A glutamate juts from a helix of the target protein YunG, with a proline and a tyrosine close by, so a negative charge sits beside a largely nonpolar surface. What should a binder bring to such a place? Ours is a minibinder of 63 residues. Every structure and outcome here is computed rather than measured.

The target: MRLNPADFGRLIGQCWSLDTASTYSLANPASGQCSVTALVAQDHLGGELAKTRVGDAWHFYNLINGERFDFTASQFNQPISYDDTLTGRDDALTDTTPGQYEALAEALYRVR

The starting binder: QTLEELREEAVRRVRENGKSPAVQPRARRVFRAMEYIEKKGLEPGSPTYEWYMEYIRLIVPRL

The predicted pose of the binder on its target:
């Protein structure tokens, strides 16, 4: 039924593209993917959405059974600070489009 | 189109095309989107409501 977080993380990295975030690159596939990935992760793994400040932007990730999962941490050159500020889907949606979300959801289905 | 009209269209398309492997996951996602609007009582015109309506309008023709 549900993937575990480790399997999700391995699969979701295969799904990132320019269709899922406009800043995608081969050198940094996770760039720009945090909100769309956190939303899809919540769909499959449950749990809460969380955010932290990175520079001038919010960075979204997941808290699942009290454990932090940042599936897009690879976009950063150095470890970041995590505030674990709880948030909701309406907040994460502001950083993505319906088309980007659907593209990631469809790609994940194809690789499962 | 209203949410109810989109729901009726989605049900019809799934009835006709629902055995397709591509259609089943799309149907699941679009019906979950419709349920989310209703369960959260999202108001027409709110940003989250409009995001989900745009999503539904994108997916229903692809069922």

That glutamate is the target's E102, and its neighbours are P98 and Y101. Binder helix 3 lies across them and extends to target R89, D90 and L93, while binder helix 2 faces target E102, A105, E106 and Y109. Each candidate makes replacements in the binder and is compared with the baseline, the best design so far.

In helix 2, R29 forms salt bridges with target E102 and E106 and rests against A105; in helix 3, I59 leans on target E102. How do R29V and I59R affect the predicted thermodynamic favourability of binding?

Result: It goes down sharply, and no reliable bound arrangement emerges. Valine cannot pair with glutamates, and an arginine at 59 apparently fails to compensate, though either replacement could be responsible.

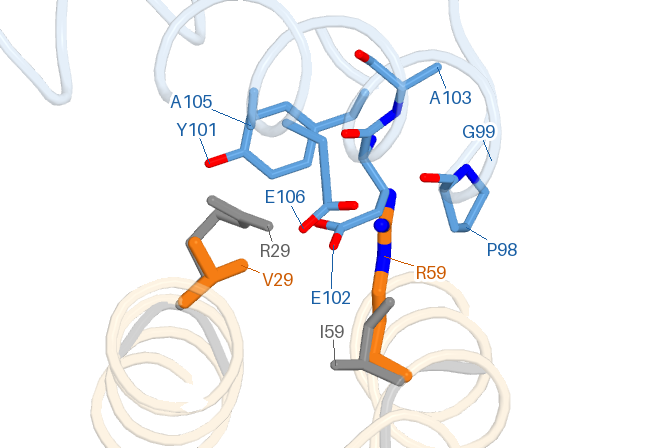
R29V and I59R overlaid on the baseline pose near target E102, A105 and E106, with old side chains gray, new ones orange and target residues blue. Only one of the repeated predictions is pictured each time, with dashes for its possible hydrogen bonds; only those that persist from model to model count as bonds in the text.

W51 in helix 3 lies against target L93, T97, P98 and Y101 and hydrogen-bonds to the T96 backbone, while A22 in helix 2 has no steady partner. Do A22N and W51Y strengthen predicted binding?

Result: No, it gets much weaker, and the binder's placement becomes uncertain. Tyrosine is aromatic too, but probably cannot reproduce both the breadth of tryptophan's ring and the position of its hydrogen bond.

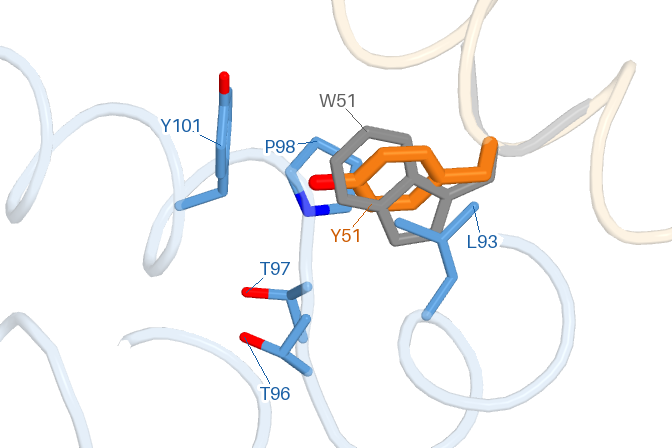
W51Y overlaid on the baseline pose among target L93, T96, T97, P98 and Y101.

Further along helix 3, E54 rests on target P98, and L58 only grazes target P98, G99 and E102. Is the binder improved by E54V and L58V?

Result: It appears not; modelled binding worsens greatly, leaving no dependable contacts to inspect. Valine branches close to the backbone and suits helices poorly, so a pair one turn apart may unsettle this helix.

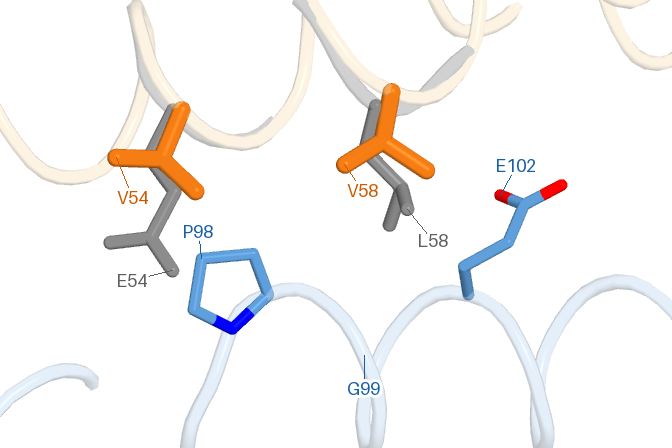
E54V and L58V beside target P98, G99 and E102.

Y55, also in helix 3, covers target P98, Y101 and E102 and hydrogen-bonds to that glutamate. Where does Y55K, with L58A at the lightly touching position, land relative to the baseline?

Result: Far below it, with no convincing predicted complex. Lysine might seem a natural partner for glutamate, but its charge likely sits badly against the proline and tyrosine rings.

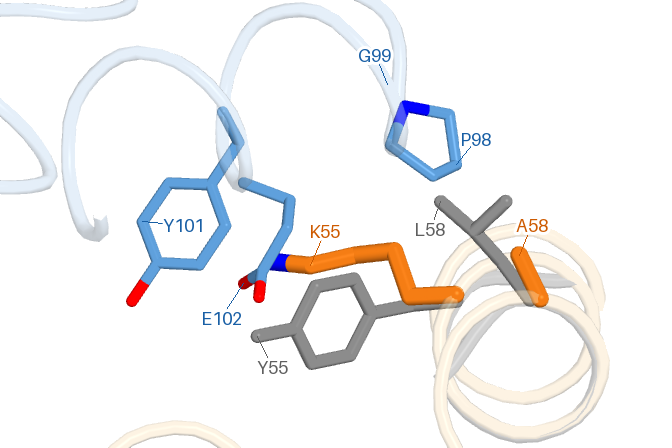
Y55K and L58A overlaid on the baseline pose near target P98, Y101 and E102.

Y52 in helix 3 hydrogen-bonds to target R89 and touches L93, while the binder's loop residue R62 forms a salt bridge with target E102. What do Y52T and R62D do to the computed favourability of binding?

Result: It is essentially unaffected, so the starting design remains the baseline. Neither new residue keeps a steady contact, though binder W51 gains packing against target T96. The lost interactions seem dispensable, perhaps because water competes well for such polar groups.

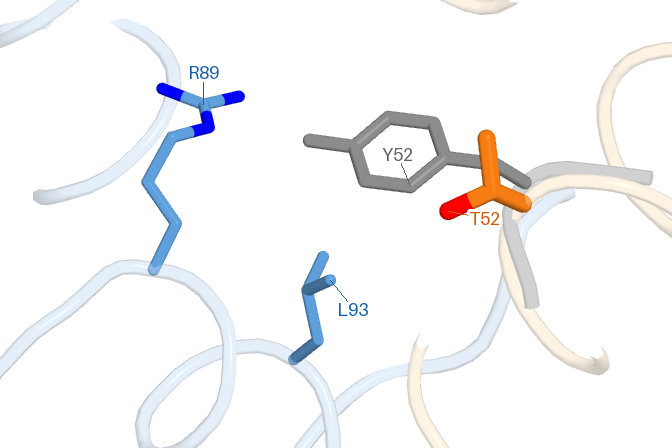
Y52T beside target R89 and L93.

R29I replaces the arginine bridging target E102 and E106, and Y52Q replaces the tyrosine touching target R89 and L93. Is this pair expected to strengthen binding?

Result: No, predicted binding gets far weaker, and the binder cannot be placed with confidence. Since Y52 has already proved replaceable in one setting, suspicion falls mainly on losing the arginine.

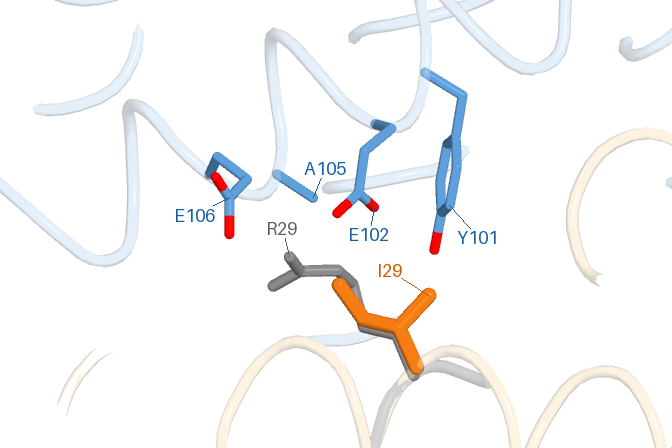
R29I overlaid on the baseline pose near target E102, A105 and E106.

P25 in helix 2 sits against target Y109. Does the binder improve with P25L and Y52R, which again removes the tyrosine bonded to target R89?

Result: It appears not; computed binding is much worse, with no trustworthy pose. An arginine at 52 may repel target R89, or leucine may crowd target Y109; this candidate cannot separate the two.

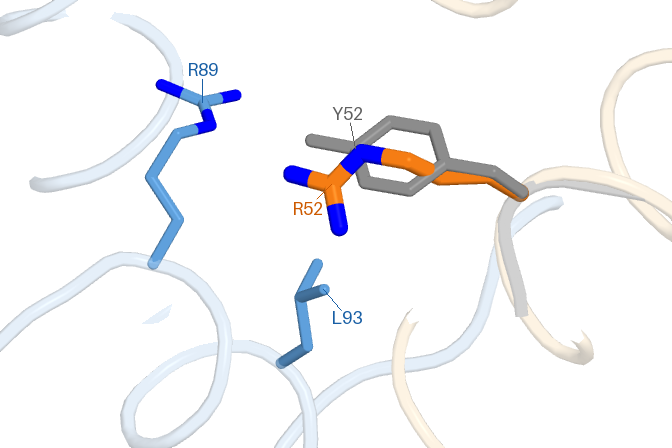
Y52R overlaid on the baseline pose beside target R89 and L93.

R29Y puts a ring in place of the arginine serving target E102 and E106, and L58H puts another where leucine skims target P98, G99 and E102. Where does this candidate land?

Result: Far below the baseline in predicted binding. Y29 packs against target D43, Y101 and A105 and hydrogen-bonds to H44; binder H58 meets target E102, and binder R32 meets target D43. Yet the R29 salt bridges are gone, as is binder Y55's hydrogen bond. The new contacts apparently do not repay the lost charge pairing.

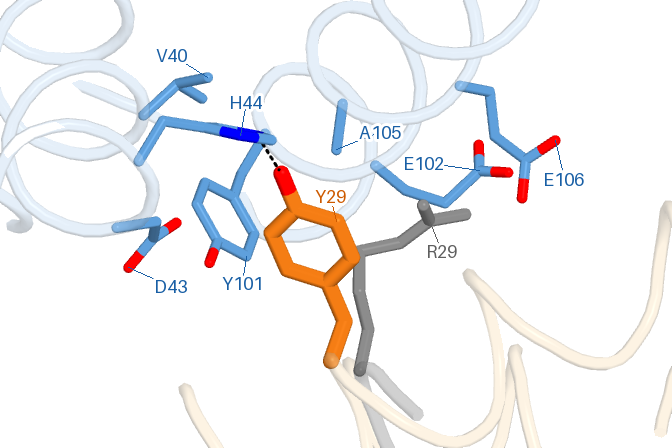
R29Y among target D43, H44, Y101, E102, A105 and E106.

Binder I59 presses on target E102, which L58 merely brushes. How does the modelled favourability of binding respond to L58S and I59K?

Result: It goes down steeply, and the bound geometry is unresolved. Once again, adding positive charge near the glutamate brings no reward. Nonpolar side chains here may support the binder's own packing as well as the interface.

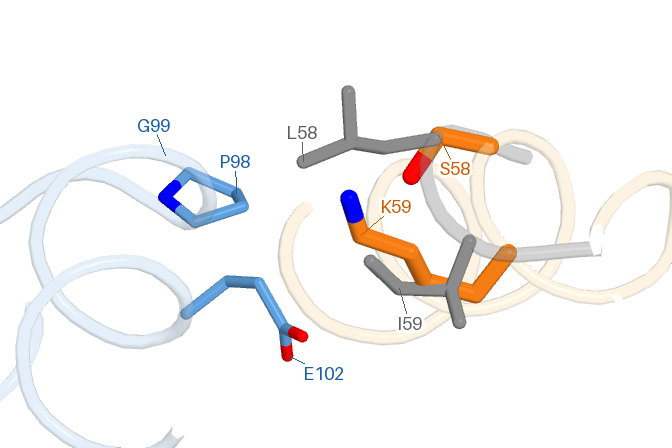
I59K and L58S near target P98, G99 and E102.

Y36 in helix 2 just reaches target R89. Does Y36W, together with I59H at the position resting on target E102, strengthen predicted binding?

Result: No, it weakens greatly, and no clear pose emerges. Histidine may be another poor substitute for isoleucine's nonpolar bulk, although the larger ring at 36 could also interfere.

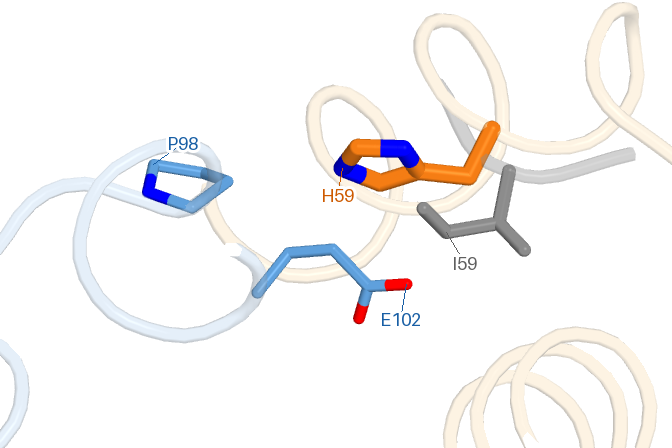
I59H beside target P98 and E102.

A22R adds an arginine at a helix 2 position lacking steady contact, while R29H removes the one paired with target E102 and E106. Is the binder improved?

Result: It appears not; predicted binding worsens markedly, and the interface is too uncertain to read. Histidine is shorter and mostly uncharged at neutral pH, and an arginine elsewhere seemingly cannot stand in.

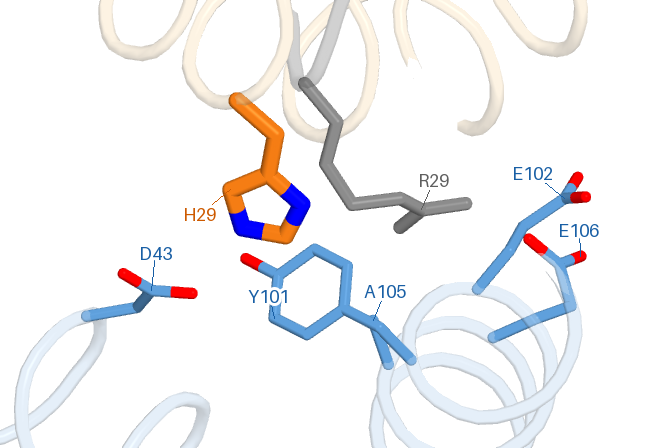
R29H near target D43, Y101, E102, A105 and E106.

The binder's loop residue S20 has no lasting contact with the target, and P25 touches target Y109. Where does the candidate with S20D and P25A land relative to the baseline?

Result: Above it in predicted binding, and it becomes the new baseline. A25 still touches target Y109 and D20 finds no steady partner, so these contacts do not explain the gain. Alanine may favour the helix, or aspartate may cap its start.

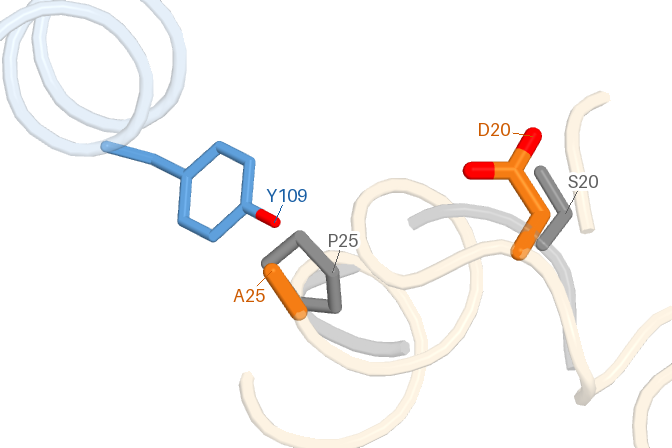
P25A and S20D shown with target Y109.

In this baseline, P21 of helix 2 makes a backbone hydrogen bond to target Y109, and W51 still spans target L93, T97, P98 and Y101. How do P21F and W51T affect the predicted favourability of binding?

Result: It falls a long way, with no credible docked structure. Threonine probably leaves much of the tryptophan's space empty, which agrees with the W51Y candidate, though P21F may contribute.

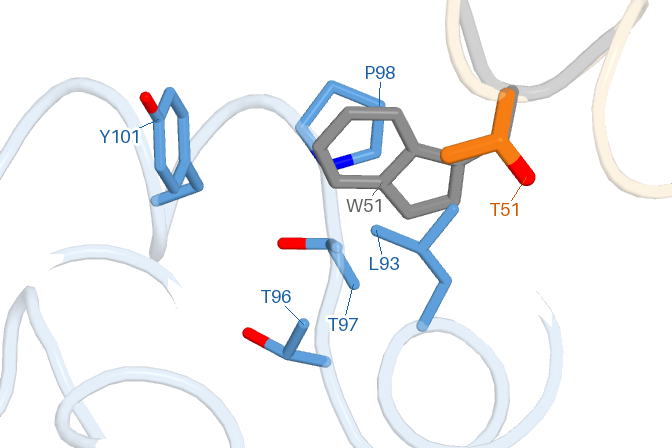
W51T overlaid on the baseline pose among target L93, T96, T97, P98 and Y101.

R28 in helix 2 makes no steady target contact, whereas Y55 lies on target P98, Y101 and E102 and hydrogen-bonds to the glutamate. Do R28E and Y55L strengthen binding?

Result: Yes, predicted binding strengthens, and both replacements join the baseline. L55 keeps target P98 and Y101 but releases E102, which binder L58 now packs against. Binder W51 gains a hydrogen bond to the target's L93 backbone, and binder A22 settles against target Y109 as P21 loses its bond there. Set beside Y55K, this suggests that position 55 needs nonpolar packing more than a hydrogen bond, though R28E may share the credit.

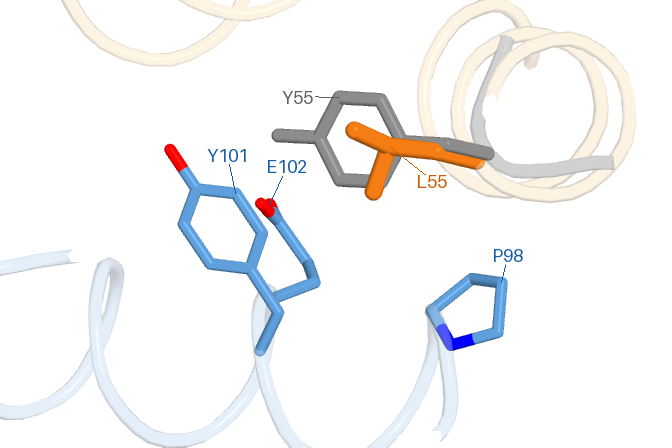
Y55L beside target P98, Y101 and E102.

Neither E16 in helix 1 nor K19 in the following loop steadily touches the target. Is the binder improved by E16I and K19R?

Result: It appears not; predicted binding hardly changes, and neither replacement is kept. The new side chains also stay clear of the target, which likely explains the indifference.

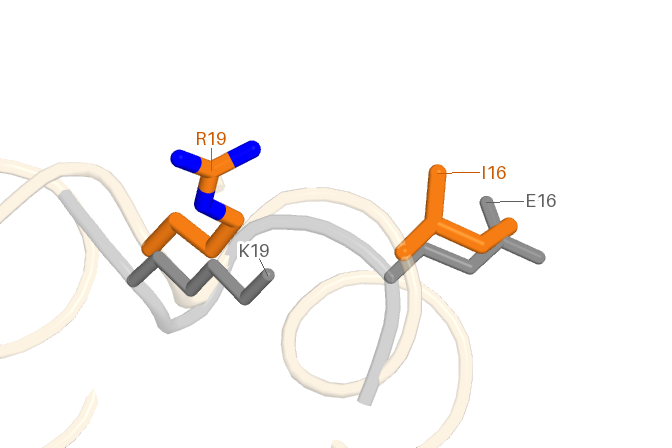
E16I and K19R, with no target residue near enough to be drawn.

T48 in helix 3 rests on target D90, and R29 still bridges target E102 and E106. Where do R29P and T48V leave the design relative to the baseline?

Result: Far below it in modelled binding. V48 touches target D90 and L93, and binder Y36 gains packing and a hydrogen bond with D90, but P29 only grazes target Y101. Losing the salt bridges, and perhaps distorting helix 2 with proline, probably outweighs those gains.

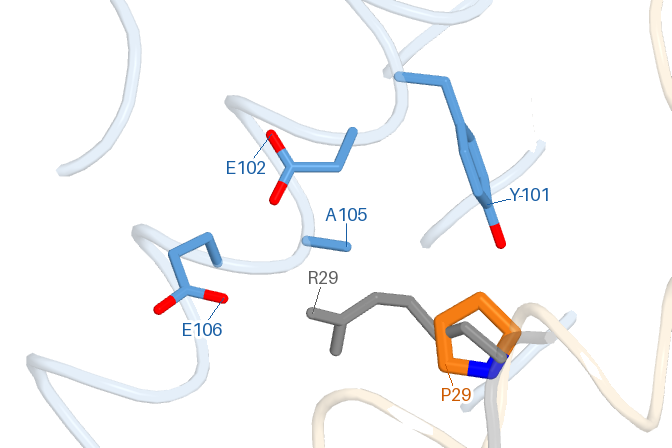
R29P near target Y101, E102, A105 and E106.

The best design overall therefore carries S20D, P25A, R28E and Y55L. It is predicted to bind far better than the starting binder, with a confidently modelled interface.

Its sequence: QTLEELREEAVRRVRENGKDPAVQARAERVFRAMEYIEKKGLEPGSPTYEWYMELIRLIVPRL

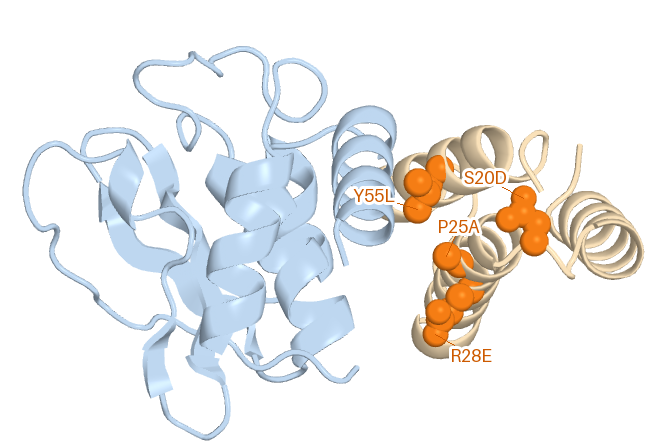
The whole final complex, with the target pale blue, the binder pale orange and side chains that differ from the start as orange spheres.

So what does this target want? Because replacements come in pairs, the lessons for single positions are inferences. The predictions favour arginine at binder position 29, pairing with target E102 and E106, and tryptophan at 51, lying across target L93, T97, P98 and Y101 while bonding to the backbone. Every candidate that replaces either fares far worse. They also favour nonpolar side chains along helix 3: leucine at 55 against target P98 and Y101, and leucine at 58 and isoleucine at 59 against target E102.

Around that core, the favoured design sets small alanines at 22 and 25 against target Y109, pairs R26 with target E106 and R32 with target D43, and keeps E54 on target P98. Binder Y52 and R62 touch the target but appear more negotiable. The predictions argue against lysine at 55, basic or polar side chains at 59, paired valines at 54 and 58, and giving up the R29 salt bridges for extra contacts elsewhere.